The target is the CRISPR system Cms protein Csm2.

Target sequence: MMNGRQEKFKKIKELKKLIDQHKGLEHINLKELLKPEGGFAKEIVREAGLTISQLRKIFAEFKAIYHKYNKNPDEAKYQMYKLYPLIQYQINRDVIEKEFGYLIFSILDSLDSNPTEQNFKRTMDFMEALVAYAKTKA

Starting nanobody, numbered sequentially along the chain like the target: QVKLEESGGGLVQAGGSLRLSCAASGRTSSIYMMGWFRQTPGKERELVAAIFLKYGRTHYADSVKGRFTISRDNAKSTVYLQMNSLKPEDTAVYYCAAFLRREYEFYWGPGTQVTVSS

Modelled complex:
């Protein structure tokens, strides 16, 4: 109750800062991103109270982007740009926590500014981990 | 920073047409997306149509595809929603919206009532 919101989103804020500083997920240690004990993905699911329902829509959008970015980069870019207002609207409706929404914006910004294969792949790995950990949380 | 002004709402019989307009003023060069949401009492606002201004791409809710068309005036920061083949379930308050990507903010007009009678 006291300062719980600041403490609650510690891992989200930490990862967002790293993404912004390093222009994406590609330079983040894969183990620290994905591991079940103290790793970013699992702790972020816990911190933001992420559910399967919340994540399925976001995951489907990133999956579509990942499959298109090589074959049809213009369409993939549009699909990425479309996500900004869609995510913000979910924040405004209290469907997702704003801290998680802002993390997603940082990932999108990094894919826009640093569109490397490794950055896209790490983003997809992270999204898959979020879904996996949301499925196993009680 | 951005101010939106809607016009064109009113009462119309089912099967009829209306054209909504939304004029933007202020920092209009920063607008990423303009569009229309609608709301009935007791429900959340739902997206109806959007245009991504830099790319010229449009998006429509499934319930309005083929009946509604969003367009823009290149000389003005104005978007239009042409609503054809109107149905009673299209009755709602229609809100113009603008989204600014850098601020991650929506700006809203005051809303205009559209009423479709059977």
């Amino acid at each position: 109750m006291m300062n719980g919101r600041q403490e609650k989103f510690k891992k989200i804020k930490e990862l967002k800062k790293l993404i912004d500083q390093h222009k994406g997920l590609e330079h983040i240690n894969l183990k620290e991103l994905l591991k079940p004990e103290g790793g970013f993905a699992k702790e972020i699911v816990r911190e933001a109270g992420l559910t399967i329902s919340q994540l399925r829509k976001i995951f489907a959008e990133f999956k579509a982007i990942y499959h298109k970015y090589n074959k049809n980069p213009d369409e993939a870019k549009y699909q990425m740009y479309k996500l900004y207002p869609l995510i913000q609207y979910q924040i405004n409706r209290d469907v997702i926590e704003k801290e998680f929404g802002y993390l997603i914006f940082s990932i999108l910004d990094s894919l826009d500014s640093n569109p490397t294969e490794q950055n896209f792949k790490r983003t997809m790995d992270f999204m898959e981990a979020l879904v996996a950990y949301a499925k196993t949380k009680a | 920073q951005v101010k939106l002004e809607e016009s064109g709402g009113g009462l119309v019989q089912a099967g009829g047409s209306l054209r909504l307009s939304c004029a933007a003023s202020g920092r209009t060069s920063s607008i990423y997306m303009m569009g229309w949401f609608r709301q009935t009492p007791g429900k959340e606002r739902e997206l109806v149509a959007a245009i991504f201004l830099k790319y010229g791409r449009t998006h429509y809710a499934d319930s309005v595809k083929g009946r509604f068309t969003i367009s823009r005036d290149n000389a003005k920061s104005t978007v239009y929603l042409q609503m054809n083949s109107l149905k009673p379930e299209d009755t709602a308050v229609y809100y113009c919206a603008a989204f600014l990507r850098r601020e991650y903010e929506f700006y809203w007009g005051p809303g205009t009532q559209v009423t479709v009678s059977s």

All structures and outcomes here are computed rather than measured, and each change in binding reflects how a prediction rated that variant's interface.

## Step 1: Across the three CDRs

With M33->F + F52->Q + Y104->M, the modelled interface deteriorated sharply from that of the starting nanobody, which remained the current lead. In that design, binder M33 rested on target P85, binder F52 lay against target Y78, K82 and P85, and binder Y104 met target F105. The variant could not be placed with confidence, so its contacts were unknown. Crowding at position 33 or a polar amide replacing the ring at 52 may have hurt, but the edits could not be separated.

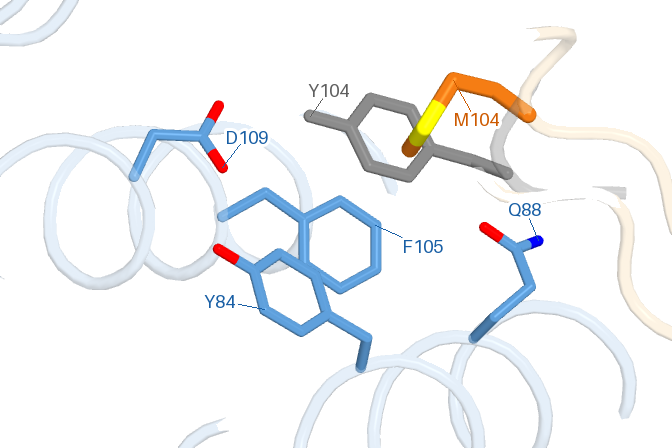
Y104->M is laid onto the earlier pose near target Y84, Q88, F105 and D109, with the old side chain gray, the new one orange and target residues blue. Here and below, any dashes link polar atoms that lie close in one sampled model; the text follows the consensus of the predictions, so the two can differ.

## Step 2: Position 57 in CDR2

R57->M alone caused a large deterioration in the modelled interface, and the current lead stood. The binder's arginine had formed a salt bridge with target E75 while lying against target Y78, whereas the methionine variant had no reliable pose. Methionine offers a long, flexible chain but no charge, which suggested that nonpolar contact could not replace the pairing with E75.

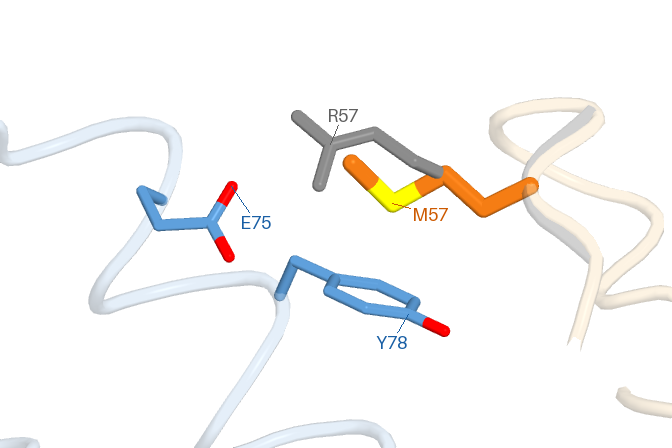
R57->M is laid onto the earlier pose beside target E75 and Y78.

## Step 3: Positions 32, 57 and 104

The combination Y32->T + R57->I + Y104->R left the modelled interface far poorer and was not kept. Binder Y32 had leaned on target Y81 and hydrogen-bonded to its backbone, a reach that the short threonine was unlikely to match. Isoleucine at 57 again removed the charge facing target E75. With no dependable pose, little could be said about arginine in place of the tyrosine that had met target F105.

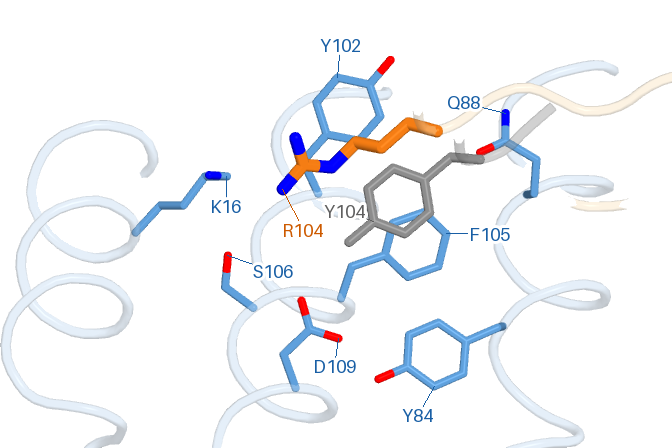
Y104->R is shown with target K16, Y84, Q88, Y102, F105, S106 and D109.

## Step 4: Position 104 in CDR3

On its own, Y104->R improved the modelled interface greatly, and the variant became the current lead. Where the binder's tyrosine had contacted only target F105, arginine lay against target Y102 as well. Its long chain and flat, charged tip suit aromatic surfaces, and the extra reach plausibly explained the gain. The loss in step 3 therefore seemed to lie with the edits at 32 or 57.

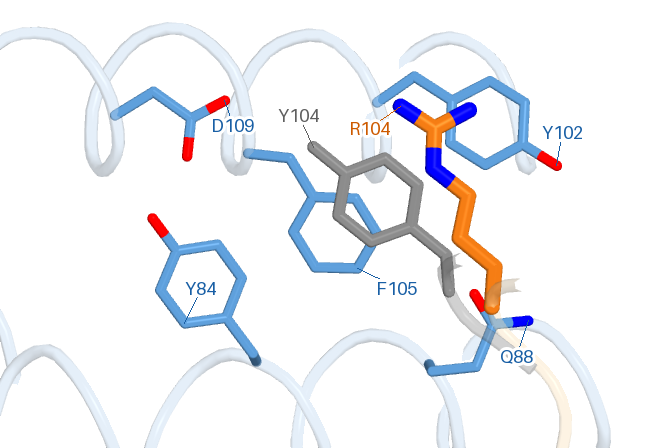
Y104->R is shown with target Y84, Q88, Y102, F105 and D109.

## Step 5: Positions 55, 101 and 105

The modelled interface improved with Y55->I + R101->K + E105->K, and all three edits were carried forward. Binder I55 kept the tyrosine's contact with target Y81 and added target Y78. Binder K101 gave up the arginine's hydrogen bond to target Y84, but still lay against that ring and formed the salt bridge with target D109. Binder position 105 made no lasting contact before or after, while the backbone of binder R104 gained a hydrogen bond to target Q88. A closer fit of the loops was possible, though no single edit could be credited.

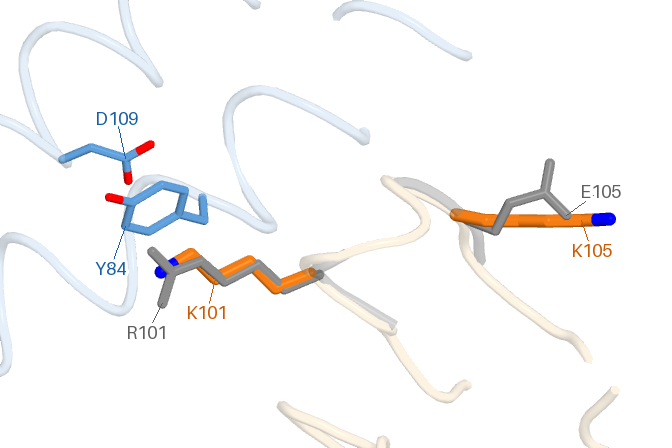
R101->K + E105->K is shown with target Y84 and D109.

## Step 6: Aromatics at 32, 33 and 106

Y32->W + M33->F + F106->Y made the modelled interface much worse, so the current lead was retained. Binder Y32 had by then covered target Y81, Y84 and P85; tryptophan touched only Y81 and lost the hydrogen bond to its backbone. Binder F33 met target P85 as methionine had. Binder Y106 preserved the contacts with target P85, Q88 and Y89 and added a hydrogen bond to the P85 backbone, yet the set still lost. The clearest visible cost was at 32, although added bulk around P85 may have contributed.

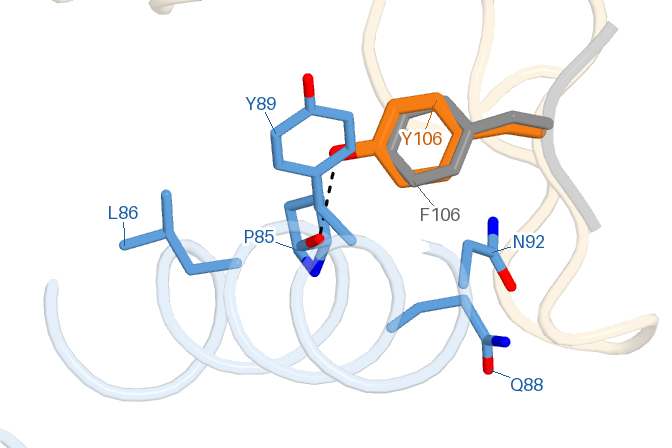
F106->Y is shown with target P85, L86, Q88, Y89 and N92.

## Step 7: Positions 55, 101 and 104

After I55->Q + K101->V + R104->L, the modelled interface deteriorated markedly, and the edits were dropped. Binder Q55 held target Y81 but lost Y78, and binder V101 touched target Y84 with no charge to offer D109. Binder L104 lay against target Q88 and F105, losing Y102 and the backbone hydrogen bond to Q88. Binder Y32 also slipped off target Y84. Leucine did remove the arginine's positive charge from beside target K16, but any relief was apparently outweighed by these losses.

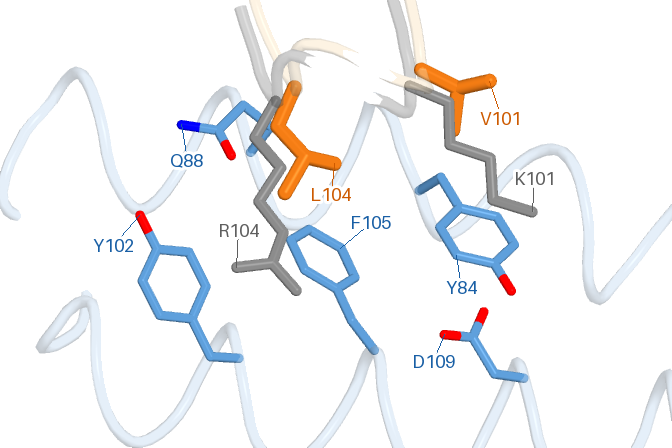
R104->L + K101->V is shown with target Y84, Q88, Y102, F105 and D109.

## Step 8: Positions 32, 57 and 104 again

Y32->E + R57->S + R104->E brought a steep decline in the modelled interface and left the current lead in place. The nanobody moved to a different pose, in which binder E32 only grazed target Y89, S57 brushed target Q88, and E104 skimmed target Y78, K82 and L86. The former contacts of these positions with target Y81, E75, Y102 and F105 were gone. Losing a ring and both arginines together probably left too little to hold the original orientation.

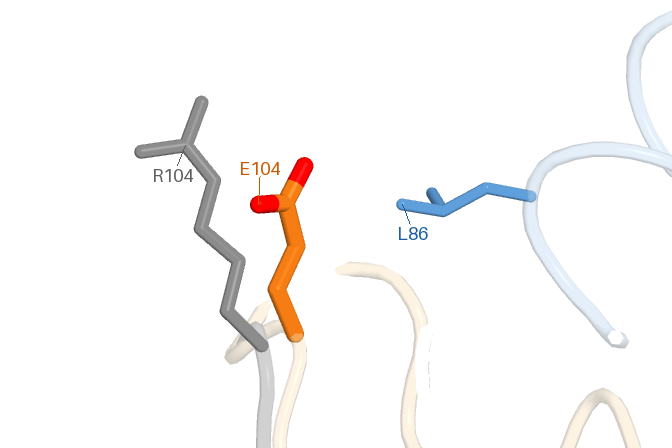
R104->E is shown near target L86, with the old binder laid onto the new pose.

## Step 9: Positions 32, 56 and 59

With Y32->H + G56->N + H59->Y, the modelled interface improved, making this variant the current lead. Binder H32, a smaller ring that can donate a hydrogen bond, kept the bond to the target Y81 backbone and the contacts with Y81 and P85, though not Y84. Binder N56, like the glycine, made no persistent contact. Binder Y59 grazed target Y78 and K82, where histidine had grazed only Y78. These small shifts did not clearly explain the gain.

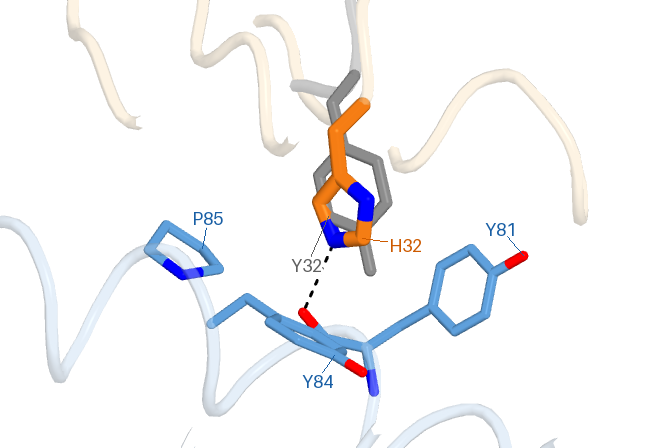
Y32->H is shown with target Y81, Y84 and P85.

## Step 10: Position 105 in CDR3

K105->Q left the modelled interface essentially unchanged, and the current lead kept its lysine. Neither side chain at this binder position engaged the target consistently, so a positive charge here appeared dispensable.

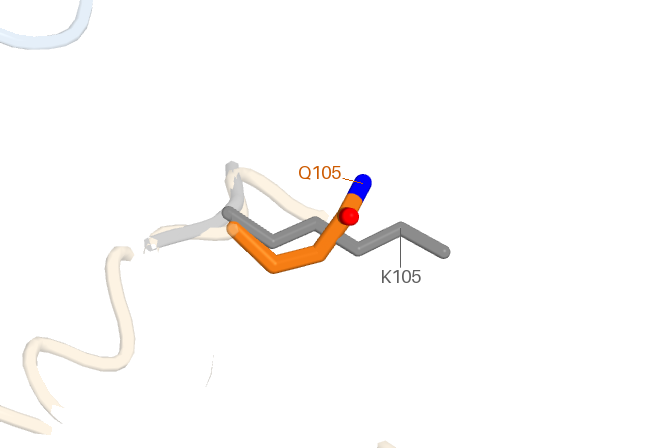
K105->Q is shown, with no target residue close enough to be drawn.

## Step 11: Positions 55, 57 and 106

The modelled interface fell off badly with I55->G + R57->T + F106->N, which was set aside. No trustworthy pose emerged. The edits removed the binder side chain lying on target Y78 and Y81, the charge paired with target E75, and the ring spanning target P85, Q88 and Y89. Since replacing R57 alone had already been very costly, the result said little about the other two positions.

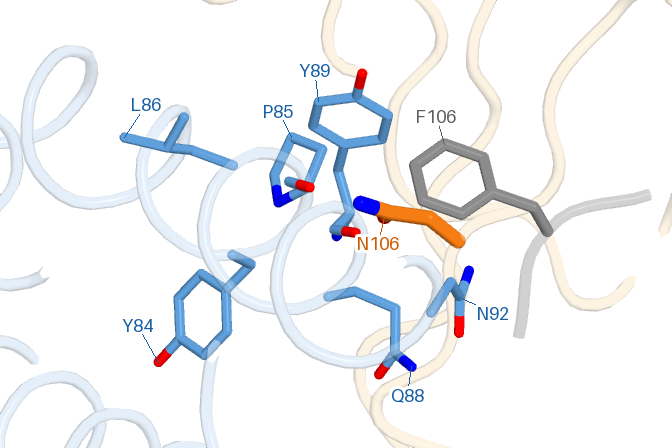
F106->N is shown with target Y84, P85, L86, Q88, Y89 and N92.

## Step 12: Positions 57, 99 and 106

R57->G + F99->S + F106->E also produced a severe deterioration in the modelled interface, and the current lead held. Binder F99 had covered target Y84, P85 and Q88, sharing the latter two with binder F106. Serine and glutamate would be poor substitutes on this largely nonpolar patch, but the variant's placement was too uncertain to inspect, and the loss of R57 could have sufficed.

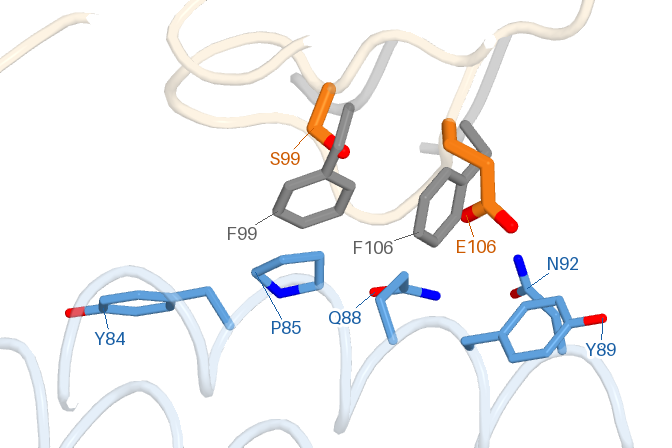
F106->E + F99->S is laid onto the earlier pose near target Y84, P85, Q88, Y89 and N92.

## Step 13: Positions 33, 59 and 101

Under M33->I + Y59->K + K101->M, the modelled interface deteriorated substantially, and none of the edits was adopted. Binder I33 still met target P85, but binder K59 put a positive charge near target K82. Binder M101 lay against target Y81 and Y84 without the salt bridge to D109. Binder R104 took over that bridge and left target Y102, while binder H32 lost its hydrogen bond to the Y81 backbone and binder F52 lost target P85. Charge repulsion and this wider rearrangement were both plausible causes.

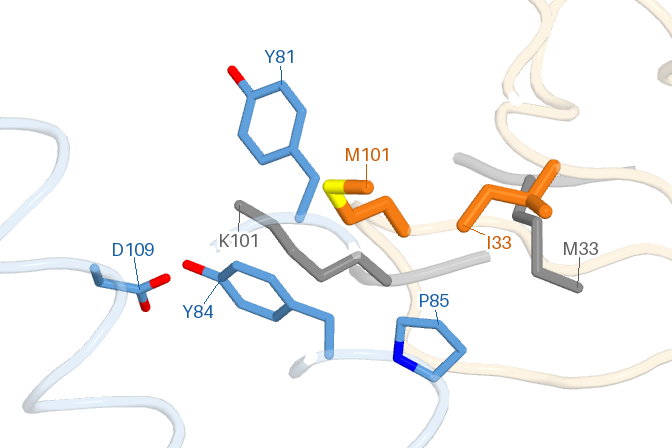
K101->M + M33->I is shown with target Y81, Y84, P85 and D109.

## Step 14: Positions 32, 59 and 104

H32->F + Y59->H + R104->T worsened the modelled interface, though less drastically, and the current lead stayed. Binder F32 contacted target Y81 and Y84, but left P85 and had no donor for the Y81 backbone. The restored binder H59 hydrogen-bonded to target Y78. Binder T104 retained target Y102, F105 and the backbone hydrogen bond to Q88, without a charge near K16. The lost bond at 32 was a likely contributor, but it was not isolated.

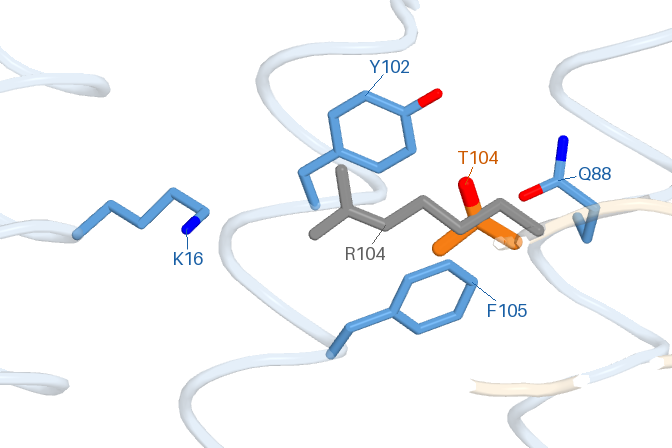
R104->T is shown with target K16, Q88, Y102 and F105.

## Step 15: Positions 52, 99 and 101

F52->D + F99->I + K101->F led to a large deterioration in the modelled interface and was discarded. The prediction settled on no clear pose. Aspartate replaced a binder ring that had covered target Y78, Y81, K82 and P85, isoleucine offered less surface for target Y84, P85 and Q88, and phenylalanine could not pair with target D109. Any of these might have been responsible.

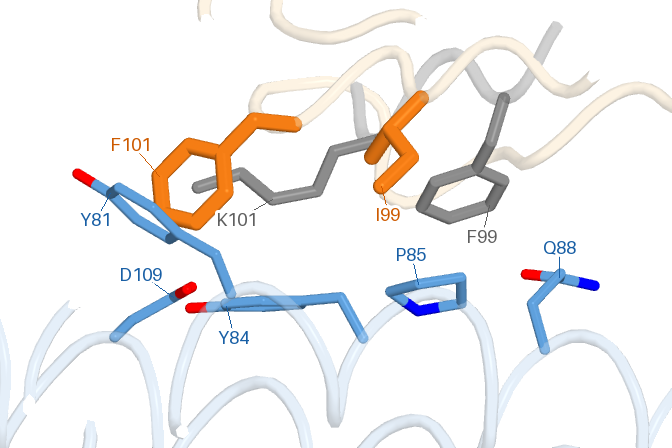
K101->F + F99->I is shown with target Y81, Y84, P85, Q88 and D109.

## The resulting design

The best design was the lead from step 9, carrying Y32->H + Y55->I + G56->N + H59->Y + R101->K + Y104->R + E105->K. Its interface was confidently modelled, and its predicted binding was far better than that of the start.

Final sequence: QVKLEESGGGLVQAGGSLRLSCAASGRTSSIHMMGWFRQTPGKERELVAAIFLKINRTYYADSVKGRFTISRDNAKSTVYLQMNSLKPEDTAVYYCAAFLKRERKFYWGPGTQVTVSS

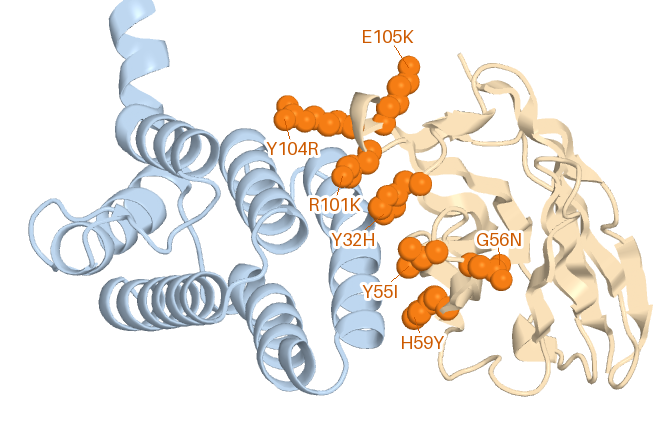
The whole final complex is shown with the target pale blue, the binder pale orange and the side chains that differ from the start as orange spheres.

## What the predictions favored

The predictions favored nonpolar coverage of the target's helical surface from Y78 to Y89, with charge pairs around it. Single edits gave the firmest evidence: arginine at binder 57 to pair with target E75, and arginine at 104 to reach target Y102 and F105. Binder 105 accepted lysine or glutamine about equally.

Combined edits pointed more tentatively to a positive side chain at binder 101 for target D109, and to histidine or tyrosine at 32 for the target Y81 backbone. Every lead kept binder M33, F52, F99 and F106 around target P85, and isoleucine at 55 fitted against target Y78 and Y81. Binder framework residues F37, R45 and W108 met target Y89, and binder E44 paired with target R93, but none was varied.

On this evidence, the changes to avoid were removing the positive charge at binder 57 or 101, enlarging 32 or 33, placing lysine at 59 near target K82, and replacing the central phenylalanines with small or polar side chains.